Biochemist: What are the two sequences?

Structural biologist: The target is a Zn-ribbon domain-containing OB-fold protein from Nocardiaceae: MATVRQPDRRLVGEDWYRQTAAGIELLVSDCNTCGRRWFPPRRACSSCASTDLTRTHTGARGIAYASSKVHVGGAPWPKEYVLSYIDIDGVRVLMHTDSDQALAPDTPVTVALGHIGTDGTTELWSYTAHPVSNDVESPEVTS

The starting binder is a nanobody: EVQLVESGGGVVQPGGSLRLSCVASRITSRGYDMAWYRQTPGNQRDWLATIYRSGSITYADSVKGRFTVSRDNAKNTVYLQMNSLRPEDTALYYCRDYFPDYWGQGTLVTVSS

Folding the sequences together gives this model.
């Protein structure tokens, strides 16, 4: 009788996000003095030097600002993959993207946990962008 | 290209209320992050509040409980409801769009007898 072994899975950057029913929410620092928001979270505002910051979370939805297909991958990354800058609730975050092609600017995405690479036999998982299909709209909106 | 136009400023007595509006033109996506600032002569612009695409709102401590932000996405408009106004609230009020980083021209609020 043969046993089926599951690959080990490792979360990357897990100190910087949380999983929710709506998807992945990024952890951020809000400066209470100048209103700037920072990802990853930090103890001092990089804009005004205030230490009066509050830890909070983004939502799980964003908009592609820029996107590129990478053709020169090396372990642990796939040979080809898509990276995108995603604007999400006041921060611009570079993340792996679940798409065969670079996203057009302004493409809406959901942030969710996704497989980004493999190191030996260990799968690497982190926050990833997932483009929203054309038949998915803002909640409670009909044409 | 995004243009922001503030309106609703005026002269009001202490204890009064005003509602400011910020109308954004040529929005390419819904629910951009928008913020309110104010400026007095000779000083830097002070951040007051931000409303994010998700609907989350943050306020500076100086205005919590007196000022409220809301948004009407159908009109591409963000509002600042200012209650219990004080003479020190006299300022030029600006809205700001973080992405792209653009400012309105401002609307003047004067709180005096």

Numbering is sequential along each chain, not by an antibody scheme. All structures and effects here come from prediction, and real binding may differ.

Biochemist: Where does the nanobody sit?

Structural biologist: On a patch of strands and loops. Its CDR2 residues Y52 and S54 meet the target's D89 loop, F99 in CDR3 lies against target D87, G90, V91 and R92, and framework W47 rests on target N32, C34 and G35.

Biochemist: What happens when the binder gets D33E, Y52L and Y98L?

Structural biologist: That variant is predicted to bind far worse, with no reliable pose. Binder D33 in CDR1 hydrogen-bonds to the backbone of target G90, Y52 covers target R37, D89 and G90, and Y98 in CDR3 grazes target C34 to R36. Losing a broad ring at 52 may hurt, but the swaps can't be separated.

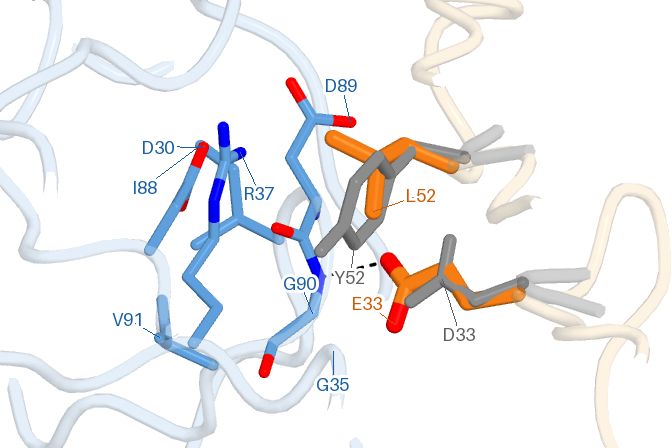
Y52L and D33E near target R37, D89 and G90, with old side chains gray, new ones orange and target residues blue. The close-ups each come from a single predicted structure, whose polar contacts are dashed; the text counts only contacts that most of the models share.

Biochemist: And S54V with F99W?

Structural biologist: It scores far below the baseline, still the starting design, and its placement is uncertain. Valine lacks the hydroxyl that S54 offers target D89, and tryptophan needs more room than F99. Either could unsettle this arrangement.

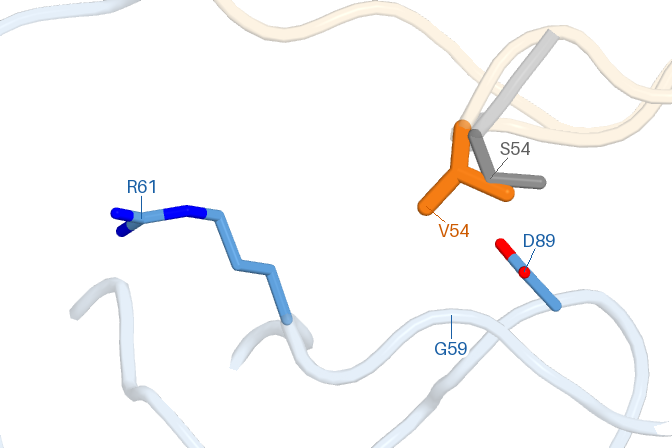
S54V, laid onto the earlier pose, near target R61 and D89.

Biochemist: What about G31F, S54V and Y98M?

Structural biologist: Predicted binding is about unchanged, so the baseline stays. The pose shifts: V54 leaves target D89 for R61 and I63, while M98 makes a backbone hydrogen bond to target R36. Position 31 in CDR1 has no lasting contact either way. Binder R53 and S56 gain polar partners, but F99 loses its packing on target R92, so gains and losses may cancel.

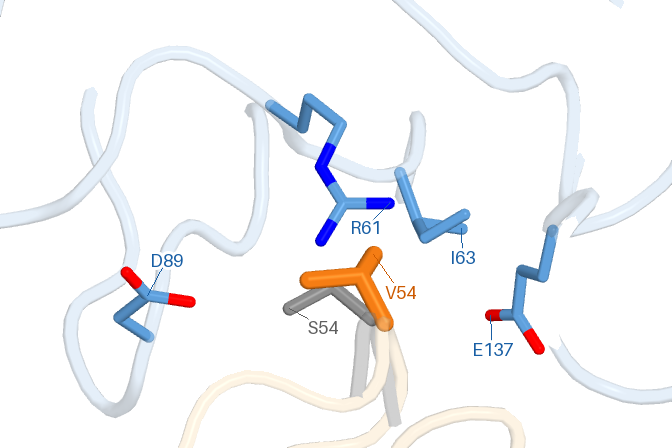
S54V near target R61, I63 and D89, with the old binder laid onto the new pose.

Biochemist: Suppose S54V comes with T58R?

Structural biologist: The pair is predicted to bind better and becomes the baseline. In CDR2, T58 only brushes target D30, whereas R58 forms a salt bridge with it, hydrogen-bonds to the G35 backbone and packs against R37 despite their like charges. The pose shifts, with V54 against target I63 and backbone-bonded to R61. Binder R53 pairs with target D106, and S56 bonds to D89. These links apparently outweigh contacts lost by binder D33, W47 and Y52.

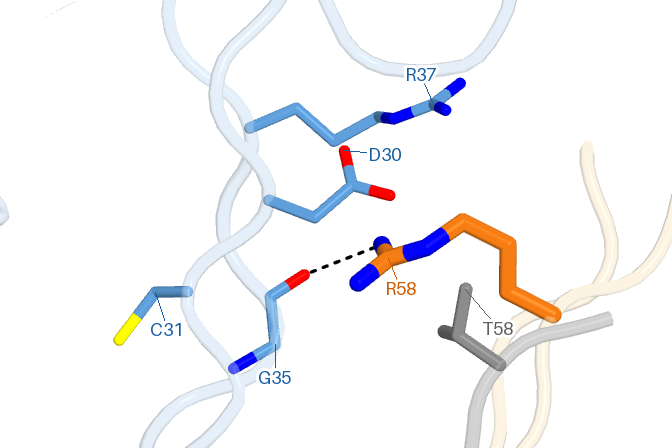
T58R beside target D30, G35 and R37.

Biochemist: How do S56N and F99W do on that background?

Structural biologist: They are predicted to strengthen binding, and both are kept. N56 in CDR2 retains the hydrogen bond to target D89 and adds packing. W99 lies against target R92, which F99 now hardly reaches. Tryptophan belonged to a poor variant earlier, so its value probably depends on its surroundings.

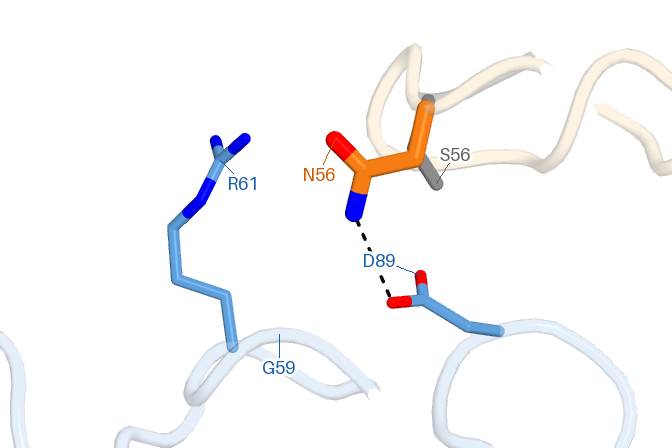
S56N near target R61 and D89.

Biochemist: What do T50A, V54Q and R58Y give?

Structural biologist: Far weaker predicted binding, without a trustworthy pose. In CDR2, T50 only skims target G35, but V54 packs on target R61 and I63, and R58 supplies the charge for target D30. A longer polar group at 54 and a neutral ring at 58 could each be costly.

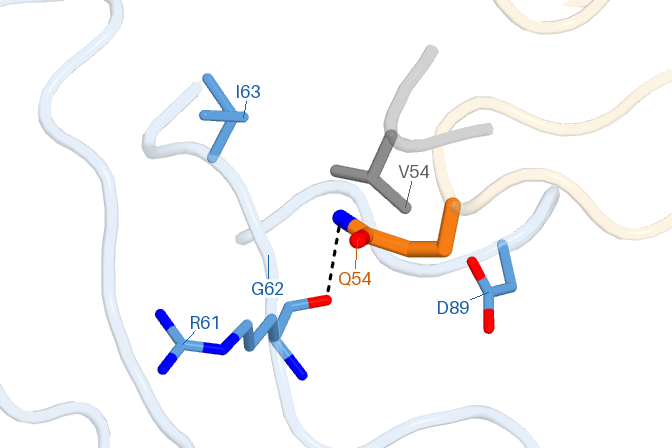
V54Q near target R61, G62 and I63.

Biochemist: And R53Y with R58K?

Structural biologist: This scores far below the baseline, and no pose is convincing. Tyrosine cannot reproduce R53's salt bridge to target D106. Lysine keeps the charge at 58, but may not span target D30 and G35 as arginine's branched head does.

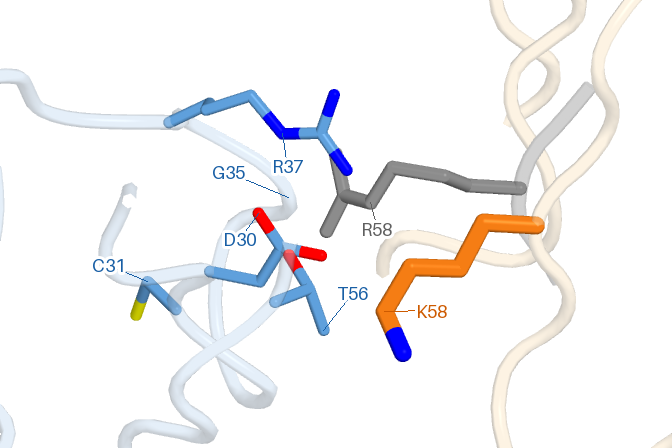
R58K near target D30, G35 and R37.

Biochemist: What about G31F with R53A?

Structural biologist: The variant is predicted to bind more tightly and takes over as baseline. A53 gives up the salt bridge and most contact with target I63, while F31 now packs on target I63 and D106, and binder S29 hydrogen-bonds to D106. Phenylalanine made no lasting contact when R53 was present, so trimming the arginine plausibly makes room for it.

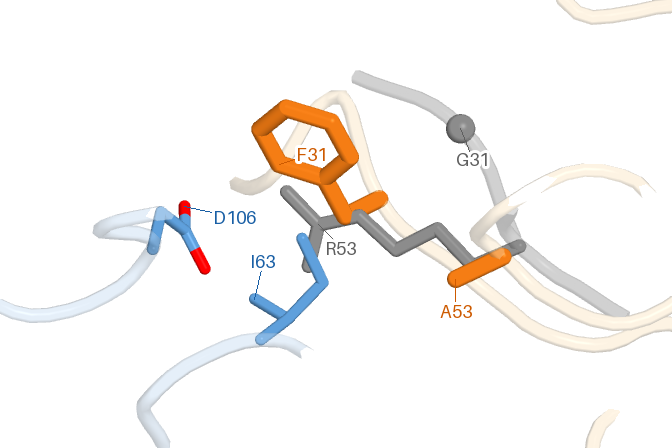
R53A and G31F beside target I63 and D106.

Biochemist: How about Y52D, R58Y and Y98D?

Structural biologist: They are predicted to destabilize the complex greatly, leaving no dependable pose. Rings that rest on target D89, G90 and R36 are gone, as is the salt bridge to target D30. An aspartate at 52 might also repel D89.

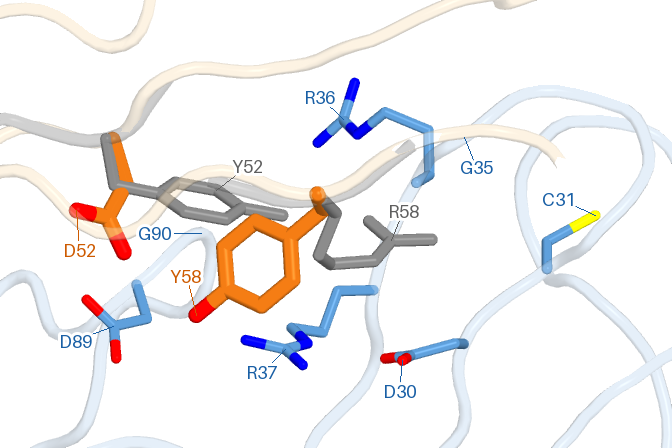
R58Y and Y52D, laid onto the earlier pose, near target D30, R37 and D89.

Biochemist: And Y32A, Y98M and P100D?

Structural biologist: Those are predicted to stabilize the complex, and all carry forward. M98 packs on target R36 as tyrosine did, and adds a backbone hydrogen bond. W99 spreads onto target D87 and G90, though binder S29 loses its bond. Positions 32 in CDR1 and 100 in CDR3 have no steady contact before or after, so any contribution from them is probably indirect.

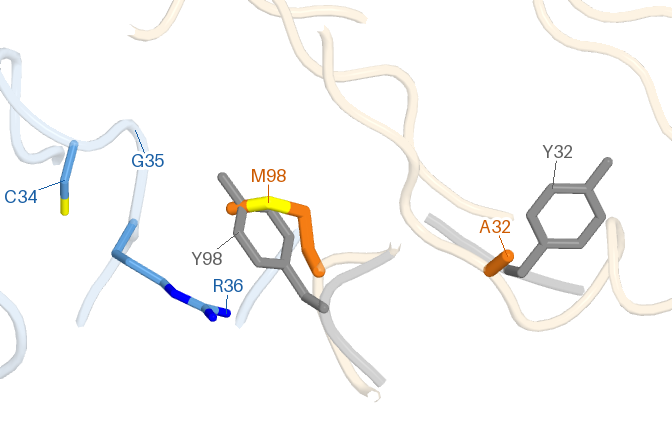
Y98M and Y32A, with target C34, G35 and R36.

Biochemist: What does Y52L with R58Y do?

Structural biologist: It is predicted to bind far more weakly, with no settled pose. Leucine may cover the target's D89 and G90 less well than a flat ring, and tyrosine cannot form a salt bridge with target D30.

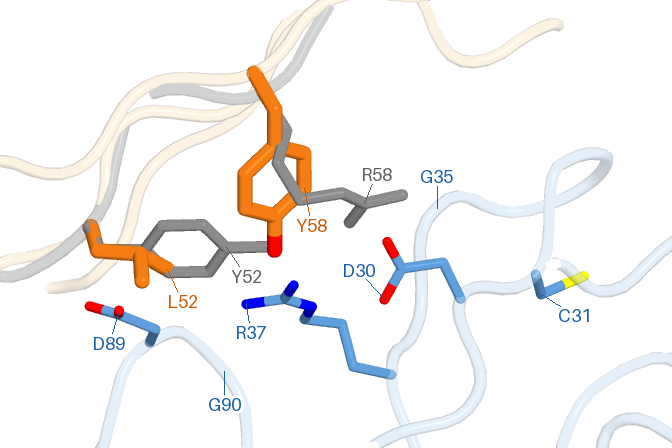
R58Y and Y52L, laid onto the earlier pose, near target D30, D89 and G90.

Biochemist: And F31L with Y52N?

Structural biologist: That scores far below the baseline and lacks a credible pose. R58 is intact, so it cannot secure the complex alone. Smaller side chains replace the rings on target D106 and the D89 loop, suggesting that at least one ring matters.

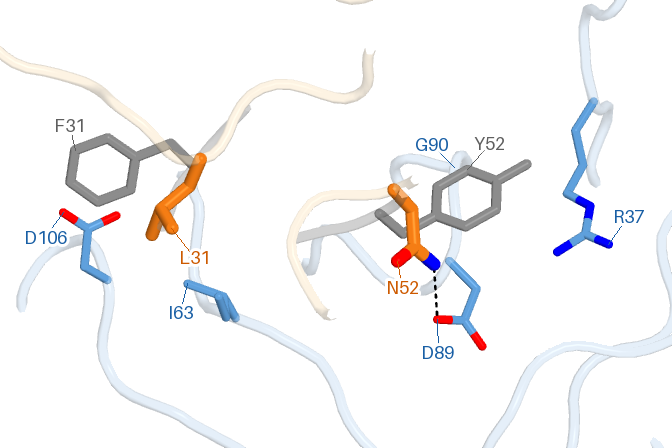
Y52N and F31L near target D89, G90 and D106.

Biochemist: What about R96E and M98E in CDR3?

Structural biologist: They are predicted to weaken binding. Yet R96's like-charge encounter with target R36 becomes a salt bridge, and E98 adds another while keeping methionine's packing and backbone bond. The contacts don't explain the loss. Crowding acids near binder D100 and D101 is one possible cost.

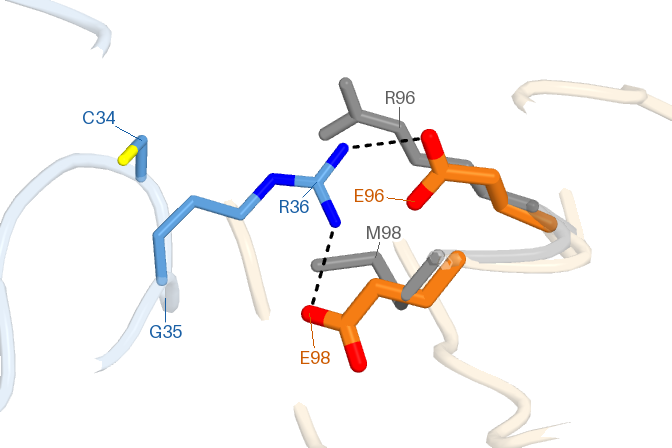
M98E and R96E beside target R36.

Biochemist: How do R30Q, Y52L and R58N fare?

Structural biologist: Predicted binding is far worse, and the pose is unresolved. Binder R30 in CDR1 only grazes target D106, so likelier causes are the missing ring at 52 and a short, neutral asparagine that cannot pair charges with target D30.

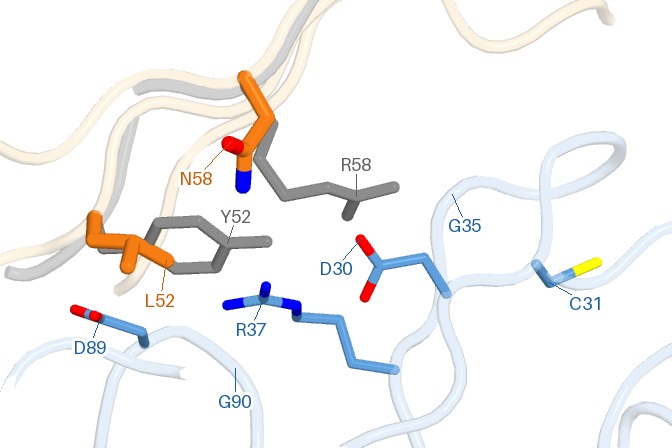
R58N and Y52L, laid onto the earlier pose, near target D30, G35 and D89.

Biochemist: And F31I, Y52Q and N56D?

Structural biologist: The variant scores far below the baseline, with no clear placement. Besides removing the rings on target D106 and the D89 loop, it turns N56, a hydrogen-bond donor to D89, into an acid that would probably repel it.

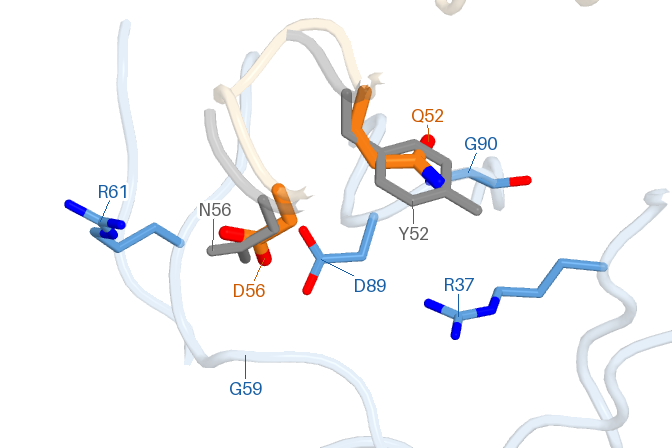
Y52Q and N56D near target D89 and G90.

Biochemist: What happens with R58Y and W99M?

Structural biologist: They are predicted to weaken binding greatly. In a shifted pose, Y58 packs on target R37 and D89 and hydrogen-bonds to D89 and the backbones of H57 and G59, but the D30 salt bridge is gone. M99 holds none of tryptophan's contacts with target D87 and G90 to R92. The new bonds apparently cannot compensate.

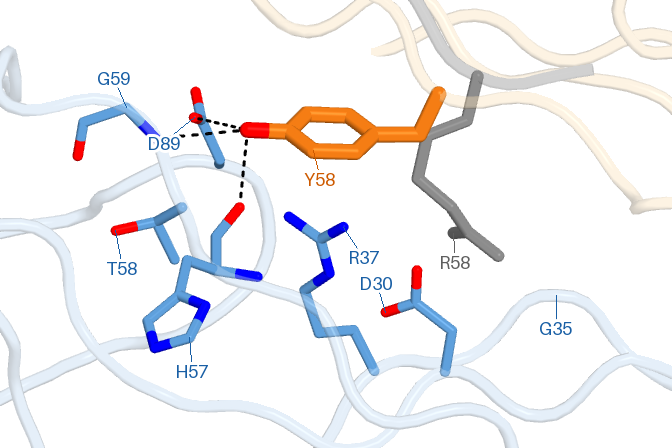
R58Y among target D30, R37, H57, G59 and D89.

Biochemist: And V54H with R96Y?

Structural biologist: The pair is predicted to bind far worse. H54 still touches target R61, but loses valine's backbone bond and its packing on G62 and I63. Y96 has no steady target contact, and M98 comes away from target R36. Those losses seem to outweigh a few gains elsewhere.

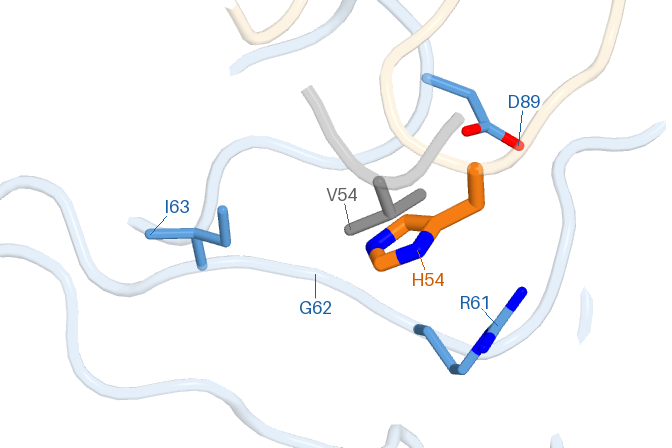
V54H beside target R61, G62 and I63.

Biochemist: Which design comes out best overall?

Structural biologist: The one carrying G31F, Y32A, R53A, S54V, S56N, T58R, Y98M, F99W and P100D. It is predicted to bind far better than the start, with a confidently modelled interface: EVQLVESGGGVVQPGGSLRLSCVASRITSRFADMAWYRQTPGNQRDWLATIYAVGNIRYADSVKGRFTVSRDNAKNTVYLQMNSLRPEDTALYYCRDMWDDYWGQGTLVTVSS

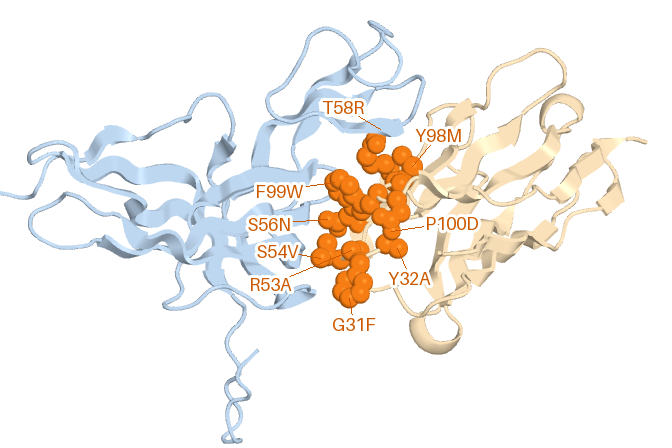
The final complex, target pale blue and binder pale orange, with side chains that differ from the start as orange spheres.

Biochemist: So what does this target want from a binder?

Structural biologist: The predictions favor arginine at binder 58, bridging target D30 and G35, and tyrosine at 52 over the D89 loop. They favor compact valine at 54 against target R61 to I63, a neutral donor at 56 for D89, and tryptophan at 99 across D87 and G90 to R92. Phenylalanine at 31, with a small neighbor at 53, covers target D106. Target R36 is met by binder M98 and a salt bridge from D101, while framework Y37 and W47 hold the target's C34 and G35.

They disfavor replacing Y52 or R58, longer polar residues at 54, and acids at both 96 and 98, even when these make salt bridges. Since the swaps come in groups, these preferences are firmer for the combinations than for any single residue.